# Reading a minibinder's interface with an IS66 transposase protein

The starting design was an 80-residue minibinder that laid four strands against its target, the transposase IS66 zinc-finger binding domain-containing protein from an unclassified Pseudovibrio.

Target sequence, possibly one domain of the protein: MENRPVTLADLKELDAPVRAHCNNCQNADYVSTEGMPEDTIVIYIARKLRCSRCGSKDVTSRPCYQHMVPQHPQETSQR

Starting binder: DASARIYSFKYRKFDIFLIYFNFDGEEYRMVFFVNRKTNRAIIIPDAPVSLDVQEALRDYLRDNGFYKLADAMEAYIDAQ

In silico complex, binder last:
Amino acid sequence: MENRPVTLADLKELDAPVRAHCNNCQNADYVSTEGMPEDTIVIYIARKLRCSRCGSKDVTSRPCYQHMVPQHPQETSQR
Amino acid sequence: DASARIYSFKYRKFDIFLIYFNFDGEEYRMVFFVNRKTNRAIIIPDAPVSLDVQEALRDYLRDNGFYKLADAMEAYIDAQ
């Protein structure tokens, strides 16, 4: 396998959850990964989901790390 | 032509680098989570990026003195 998308093993190291977003109604919620294999590719989890608000299949799943990013990040000057 | 804006901050055991990379008229967003103890990185692109873009970002990072990030990008490329 030459392509290595982010897996649940990676998220375990980051201590980061999976968050799903509905492209139809903008609803978003965390997704339970209990029982999923650690090699599960995070972006493919959405294929199993439907939006709980509108029923749409047009859902994306991604790692959630926004709580780790400050609202006003400082641009690095390191070279 | 290549340019980037790189924002850094700390979160628990990670140094986190938020990268907005401009290459050939397009903007690419990536986050590097670098474990401070091991120097290994988890790289999360905002969307899939081609090998050409990955190599361009690696080269940009190395040319601009971001050697640890360039090494992380190299390892990411090699794992694919």
């Amino acid at each position: 396998m030459e392509n290595r998308p982010v897996t649940l093993a990676d998220l375990k190291e980051l201590d980061a959850p999976v968050r799903a977003h509905c492209n139809n109604c903008q609803n978003a919620d965390y997704v339970s990964t209990e029982g999923m294999p650690e090699d599960t590719i995070v972006i493919y989890i959405a294929r199993k989901l439907r939006c709980s608000r509108c029923g749409s299949k047009d859902v994306t799943s991604r790692p959630c790390y926004q709580h780790m990013v400050p609202q006003h990040p400082q641009e690095t000057s390191q070279r | 032509d290549a340019s980037a804006r790189i924002y850094s901050f700390k979160y628990r055991k990670f140094d986190i680098f938020l990268i907005y990379f401009n290459f050939d008229g397009e903007e690419y967003r990536m986050v590097f989570f670098v474990n401070r103890k091991t120097n290994r990185a988890i790289i999360i692109p905002d969307a899939p990026v081609s090998l050409d873009v990955q190599e361009a970002l690696r080269d940009y990072l190395r040319d601009n003195g971001f050697y640890k990030l360039a090494d992380a990008m190299e390892a990411y490329i090699d794992a694919q």

The binder's first strand followed a target loop, with Tyr7 against the target's Pro73, Gln74 and Glu75, and Phe9 against its Val69 and Pro70. The other strands covered a largely nonpolar surface including target Leu14, Tyr65 and Met68. Binder Arg12 and Asp46 formed salt bridges with target Asp15 and Arg62, respectively.

Every structure and outcome here comes from prediction, not from measurement. Each trial made one or more swaps in the current lead, the best binder up to that point, and was judged against it.

## Trial 1: Y11W

Binder Tyr11, on the first strand, rested against target Met68. Under Y11W, interaction with the target was predicted to be essentially unaffected, and the swap was dropped. Tryptophan met the same methionine, so its larger ring apparently added little.

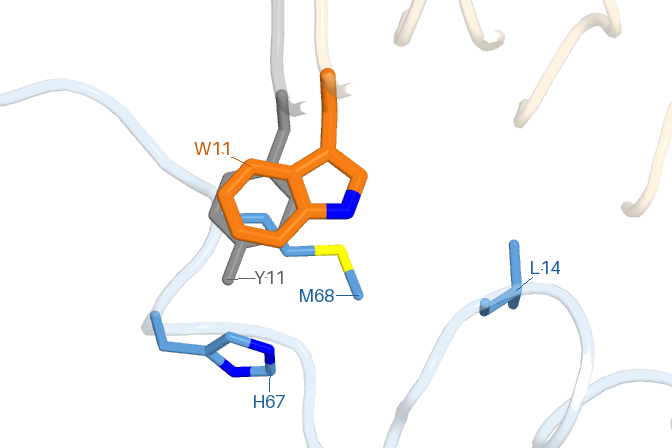
Y11W near target Leu14, His67 and Met68, with the old side chain gray, the new one orange and target residues blue. Dashes in these pictures mark polar contacts in a single prediction; the text counts only contacts that most of the models share.

## Trial 2: A79V

Binder Ala79, in the second helix, grazed target Met1, Glu2 and Arg4. With A79V, predicted binding held, leaving the current lead in place. Valine only brushed target Arg4, and a new hydrogen bond from binder Gln54 to target Asn3 brought no evident benefit.

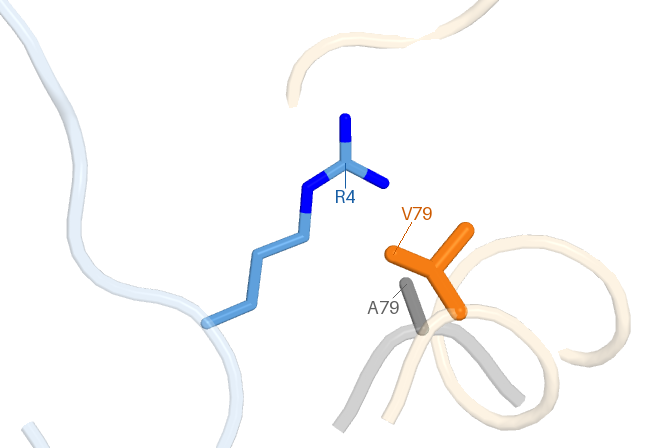
A79V beside target Arg4.

## Trial 3: R5Y/F9S/F14Y/Y20F

Binder Phe9 lay on target Val69 and Pro70, and binder Phe14 on target Glu13 and Leu14. The binder's Arg5 and Tyr20 had no steady partners. Swapped into the current lead, R5Y/F9S/F14Y/Y20F impaired predicted binding and was rejected. The binder could not be placed reliably. Trading a phenyl ring for small, polar serine plausibly cost packing, although no swap was isolated.

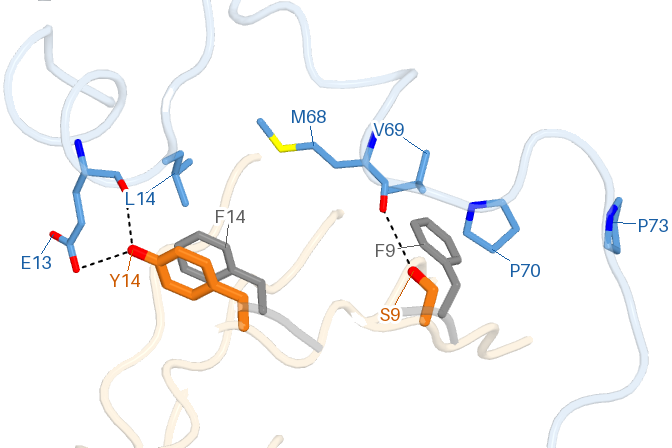
F9S and F14Y with target Glu13, Leu14, Met68, Val69, Pro70 and Pro73.

## Trial 4: S50Q/Y76N

Binder Ser50, in a loop, made no lasting contact, while Tyr76 in the second helix skimmed target Arg4. Under S50Q/Y76N, the modelled interaction was favoured, and this variant became the current lead.

The new side chains touched only lightly, Gln50 at target Met1 and Glu2, and Asn76 at target Arg4. Elsewhere, binder Val49 gained a backbone-to-backbone hydrogen bond with target Asn3, while binder Pro48 and Ile44 picked up target Glu2 and Tyr65, respectively. The pair may have helped the target's N-terminus settle along the binder loop.

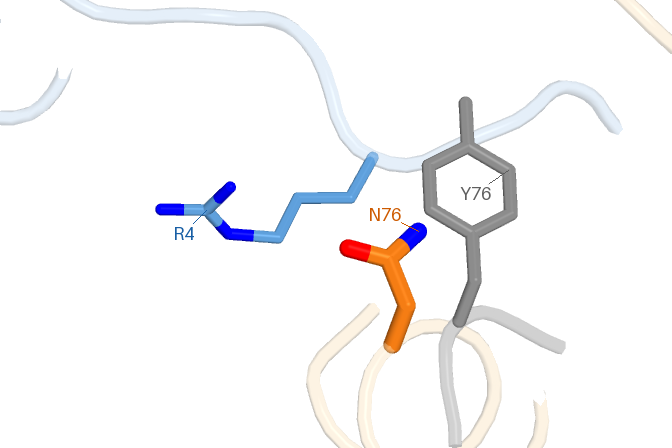
Y76N beside target Arg4.

## Trial 5: F9M/I16L/V49Y/Q80K

Binder Phe9 and Ile16 together covered target Met68 through Pro70. Binder Val49 hydrogen-bonded to target Asn3, and binder Gln80 leaned on target Asn3 and Arg4. With F9M/I16L/V49Y/Q80K, predicted binding worsened greatly, and the set was discarded. No dependable complex emerged, perhaps because two separate parts of the interface were disturbed at once.

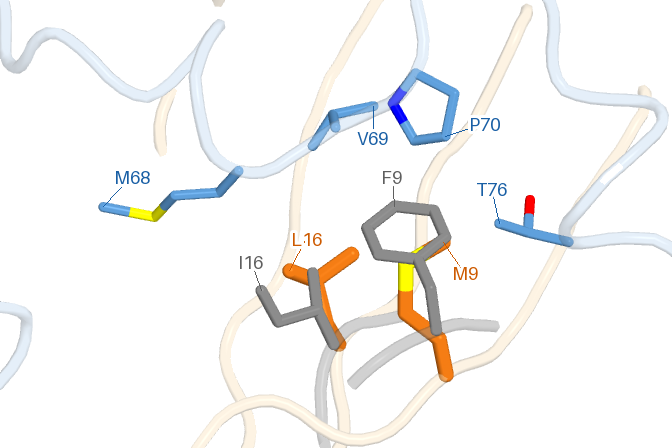
F9M and I16L with target Met68, Val69, Pro70 and Thr76.

## Trial 6: S8T

Binder Ser8, on the first strand, just reached target Thr76. S8T did not appreciably alter computed binding and was not kept. Threonine generally suits strands, but it found no steady partner here, so its extra methyl group probably had little to offer.

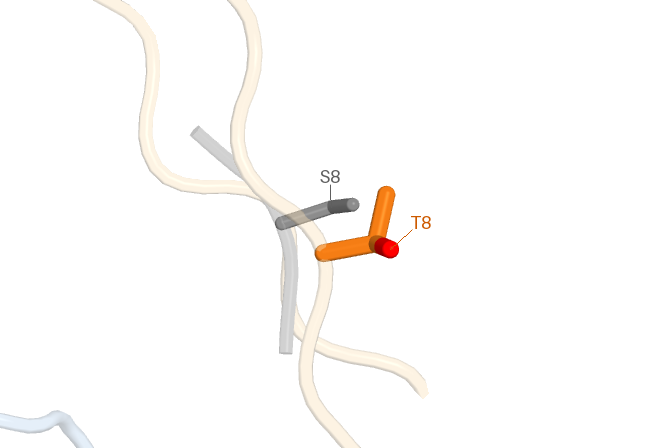
S8T, with no target residue close enough to be drawn.

## Trial 7: F9V/Y11H/L18N/Q54Y

Binder Phe9 and Tyr11 together lay over target Met68 through Pro70. On the binder's second strand, Leu18 grazed target Pro73, and in its first helix, Gln54 met target Asn3. Under F9V/Y11H/L18N/Q54Y, the predicted interaction was strongly disfavoured, and the current lead stood.

The binder shifted. Its Val9 kept target Pro70 but not Val69, Asn18 hydrogen-bonded to that proline's backbone, His11 had no steady partner, and Tyr54 stayed on target Asn3. Binder Pro48, Val49 and Leu51 all lost interactions with the target's N-terminus, which new contacts elsewhere apparently could not offset.

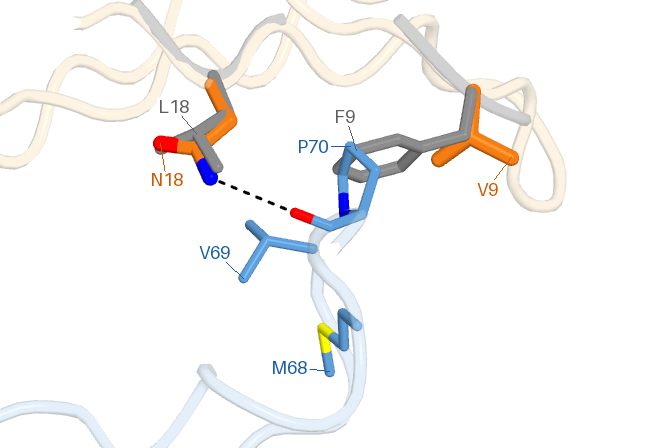
F9V and L18N with target Met68, Val69 and Pro70, the old binder laid onto the new pose.

## Trial 8: Y11W/V31Y/F33K/L51Y

On the binder's third strand, Val31 touched target Tyr65, and Phe33 spanned target Leu14, Tyr65 and Met68. Binder Tyr11 also met that methionine, while binder Leu51 held target Met1. Introducing Y11W/V31Y/F33K/L51Y severely impaired predicted binding, and the set was dropped.

No trustworthy pose remained. Y11W had been neutral in the starting design, so suspicion falls on the others, particularly F33K, which would put a charge among nonpolar side chains.

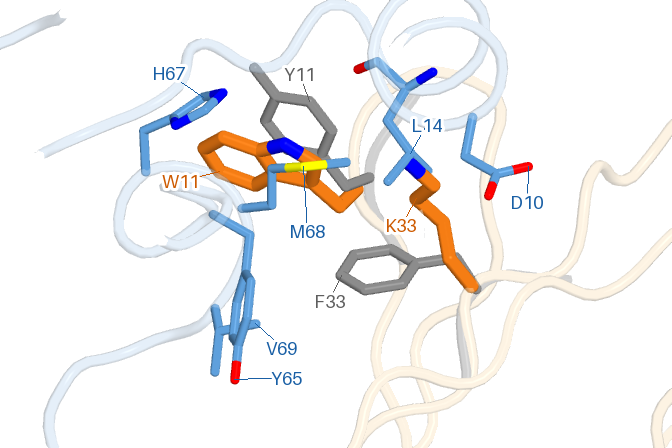
Y11W and F33K laid onto the earlier design's pose, near target residues including Leu14, Tyr65 and Met68.

## Trial 9: Y7F/Y11H/V31A/K68R

Binder Tyr7, Tyr11 and Val31 rested on target Pro73, Met68 and Tyr65, respectively, while Lys68 in the binder's second helix had no steady contact. Under Y7F/Y11H/V31A/K68R, the computed interaction was favoured, and all four swaps entered the current lead.

Binder Phe7 lay along target Pro73, Gln74 and Glu75. His11 and Ala31 kept their predecessors' partners, and Arg68 stayed unengaged. Binder Ile6 and Phe66 gained packing on target Thr76, and binder Leu18 on target Val69. Smaller side chains may have let the target loop lie closer, but the credit belongs to the group.

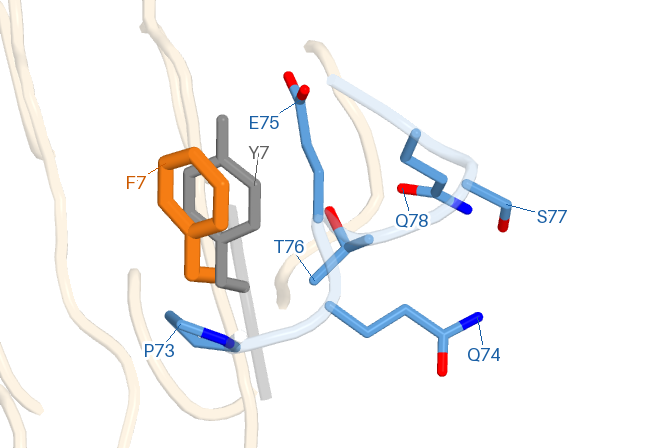
Y7F alongside target Pro73 through Gln78.

## Trial 10: F9I/H11M

Binder Phe9 now touched target Val69, Pro70 and Pro73, and binder His11 touched target Met68. With F9I/H11M, predicted binding worsened sharply, and neither swap was kept.

Both replacements retained those partners, so the local contacts do not explain the drop. Binder Ser8 gained a hydrogen bond to target Thr76, but binder Arg5 and Ile6 lost packing, and Arg12 lost its salt bridge to target Asp15. A flat ring may fit the target's prolines better than branched isoleucine does.

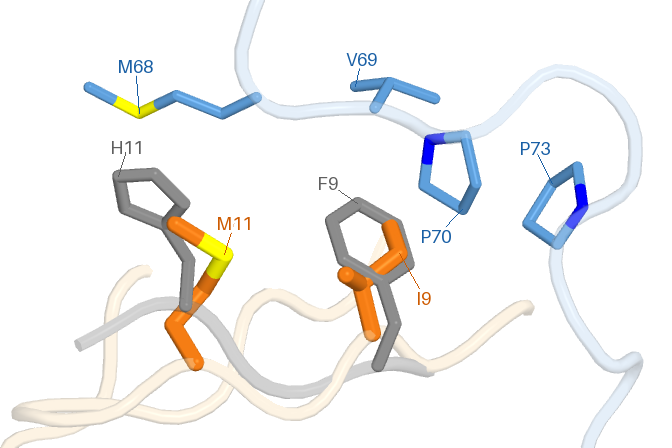
F9I and H11M with target Met68, Val69, Pro70 and Pro73.

## Trial 11: I6H/P48R

Binder Ile6 held target Thr76 through packing and a backbone hydrogen bond, and binder Pro48 sat against target Glu2. Swapped into the current lead, I6H/P48R greatly impaired modelled binding and was rejected.

His6 kept only the hydrogen bond, and Arg48 found no steady partner despite the target's glutamate. Binder Lys13 gained a salt bridge to target Glu13, but binder Arg5 lost one to target Glu75, and binder Ile16 and Ile42 lost contacts. Poorer packing or the loss of proline's rigidity could be responsible.

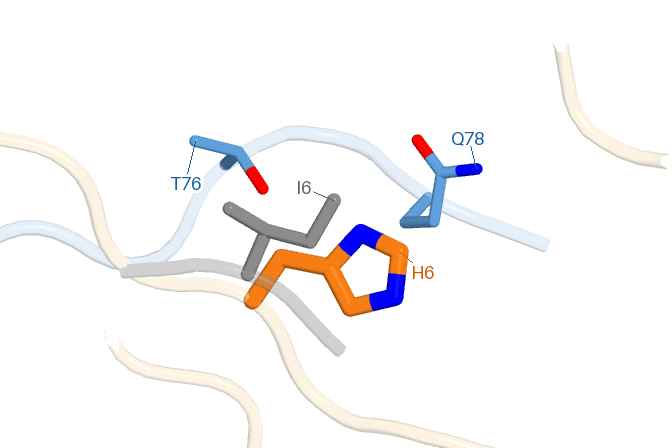
I6H with target Thr76 and Gln78.

## Trial 12: Q80S

Gln80, at the binder's C-terminus, leaned on target Asn3 and Arg4. Under Q80S, the predicted interaction was favoured, and the swap joined the current lead. Serine kept both partners, while binder Val49 gained packing on target Asn3 and binder Gln50 hydrogen-bonded to the backbone of target Met1. The shorter side chain probably gave the target's N-terminus room to nestle in.

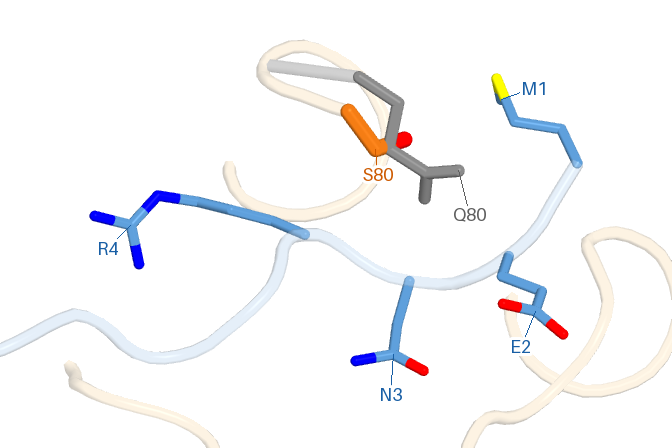
Q80S with target Met1, Glu2, Asn3 and Arg4.

## Trial 13: F9G/I44F

Binder Phe9 covered target Val69, Pro70 and Pro73, and Ile44 on the fourth strand fitted against target Val6, Pro63 and Tyr65. With F9G/I44F, expected binding fell steeply, and the pair was discarded. The binder's placement became uncertain. Glycine removes a side chain while phenylalanine may overcrowd the other site, and either could account for the result.

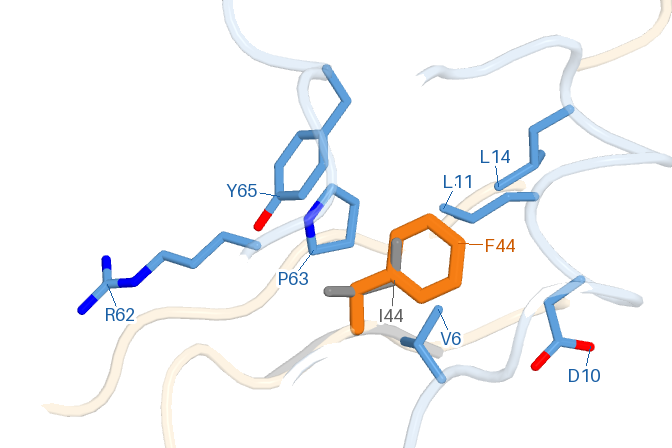
I44F among target residues including Val6, Leu14, Pro63 and Tyr65.

## Trial 14: A31E

Binder Ala31 sat against target Tyr65. On its own, A31E severely impaired predicted binding and was dropped. No convincing complex was found, likely because a longer, charged side chain is costly to bury against an aromatic ring.

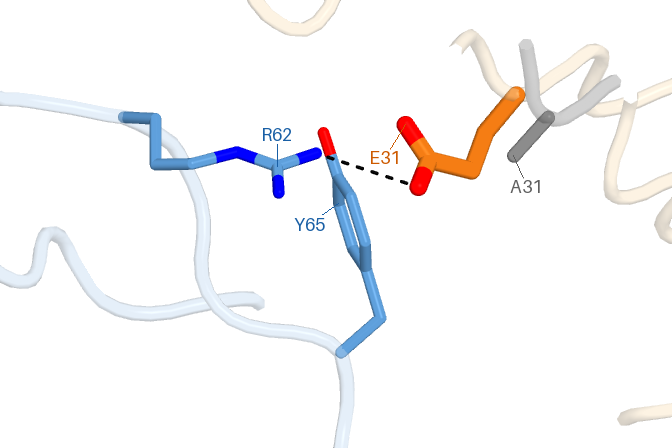
A31E with target Arg62 and Tyr65.

## Trial 15: D15E

Binder Asp15, on the second strand, had no steady target partner. Under D15E, the computed interaction was about the same, so the current lead stayed. Glutamate was equally unengaged, although binder Phe33 regained target Met68. Keeping the charge at an uninvolved position presumably changed little.

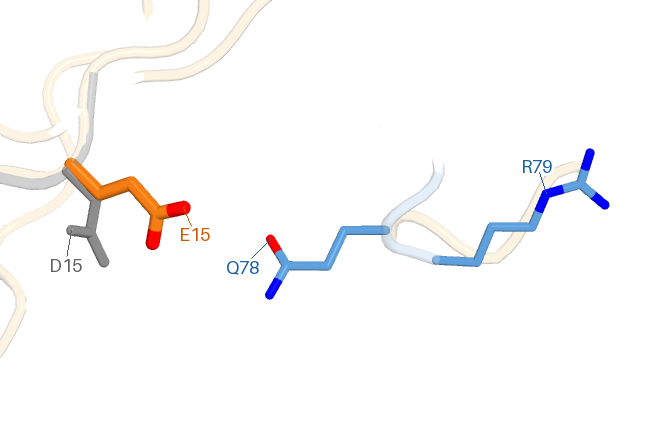
D15E with target Gln78 and Arg79.

## Trial 16: F14D

Binder Phe14, also on the second strand, covered target Glu13 and Leu14. With F14D, predicted binding worsened greatly, and the swap was rejected. The binder had no reliable placement. Aspartate probably both uncovered the leucine and repelled the glutamate.

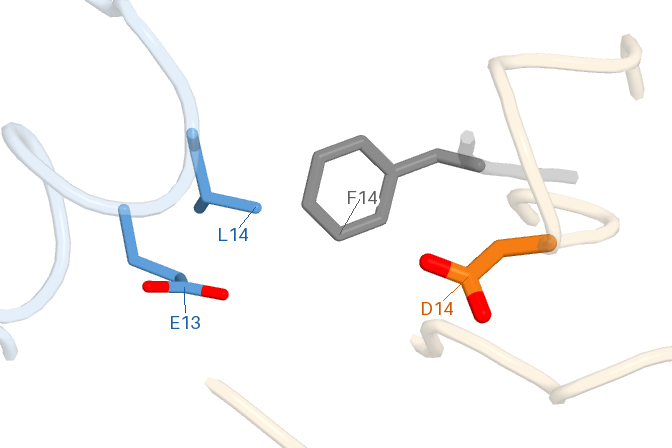
F14D with target Glu13 and Leu14.

## The final design

The best design came from trial 12 and carried Y7F/Y11H/V31A/S50Q/K68R/Y76N/Q80S. It was predicted to bind far better than the start, with a confidently modelled interface.

Final binder: DASARIFSFKHRKFDIFLIYFNFDGEEYRMAFFVNRKTNRAIIIPDAPVQLDVQEALRDYLRDNGFYRLADAMEANIDAS

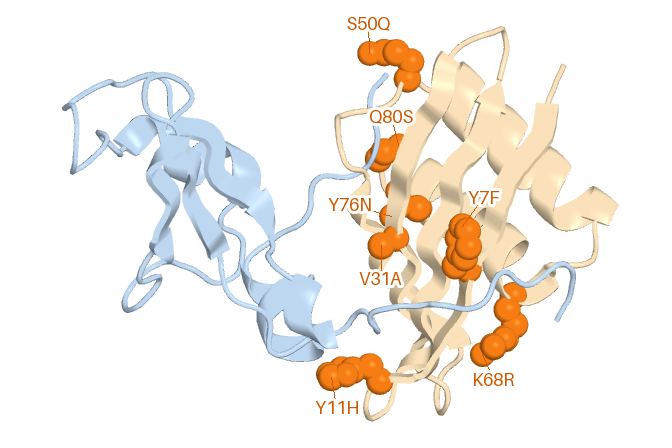
The whole final complex, with the target pale blue, the binder pale orange and side chains that differ from the start as orange spheres.

## What this target wants from a binder

The predictions favour a nonpolar sheet face, with binder Phe14, Phe33 and Ile42 around target Leu14, Ile16 on target Met68, and Ile44 on target Val6, Pro63 and Tyr65. A small nonpolar residue suited binder position 31. Along the target's Val69 to Glu75 stretch, they favour aromatic rings at binder positions 7 and 9. Every variant lacking Phe9 fared worse, though each carried other swaps. Binder position 11 accepted tyrosine, tryptophan or histidine.

They also favour securing both ends of the target. Backbone hydrogen bonds joined binder Ile6 and Ser8 to target Thr76 and Gln74, and binder Val49 and Leu51 to target Asn3 and Met1. Small, polar serine at binder position 80 was the only predicted gain traced to a single swap.

The clearest things to avoid are acidic side chains at binder positions 14 and 31. Combined swaps also argue, less firmly, against charge at binder position 33, extra bulk at 44, and replacing Ile6 and Pro48.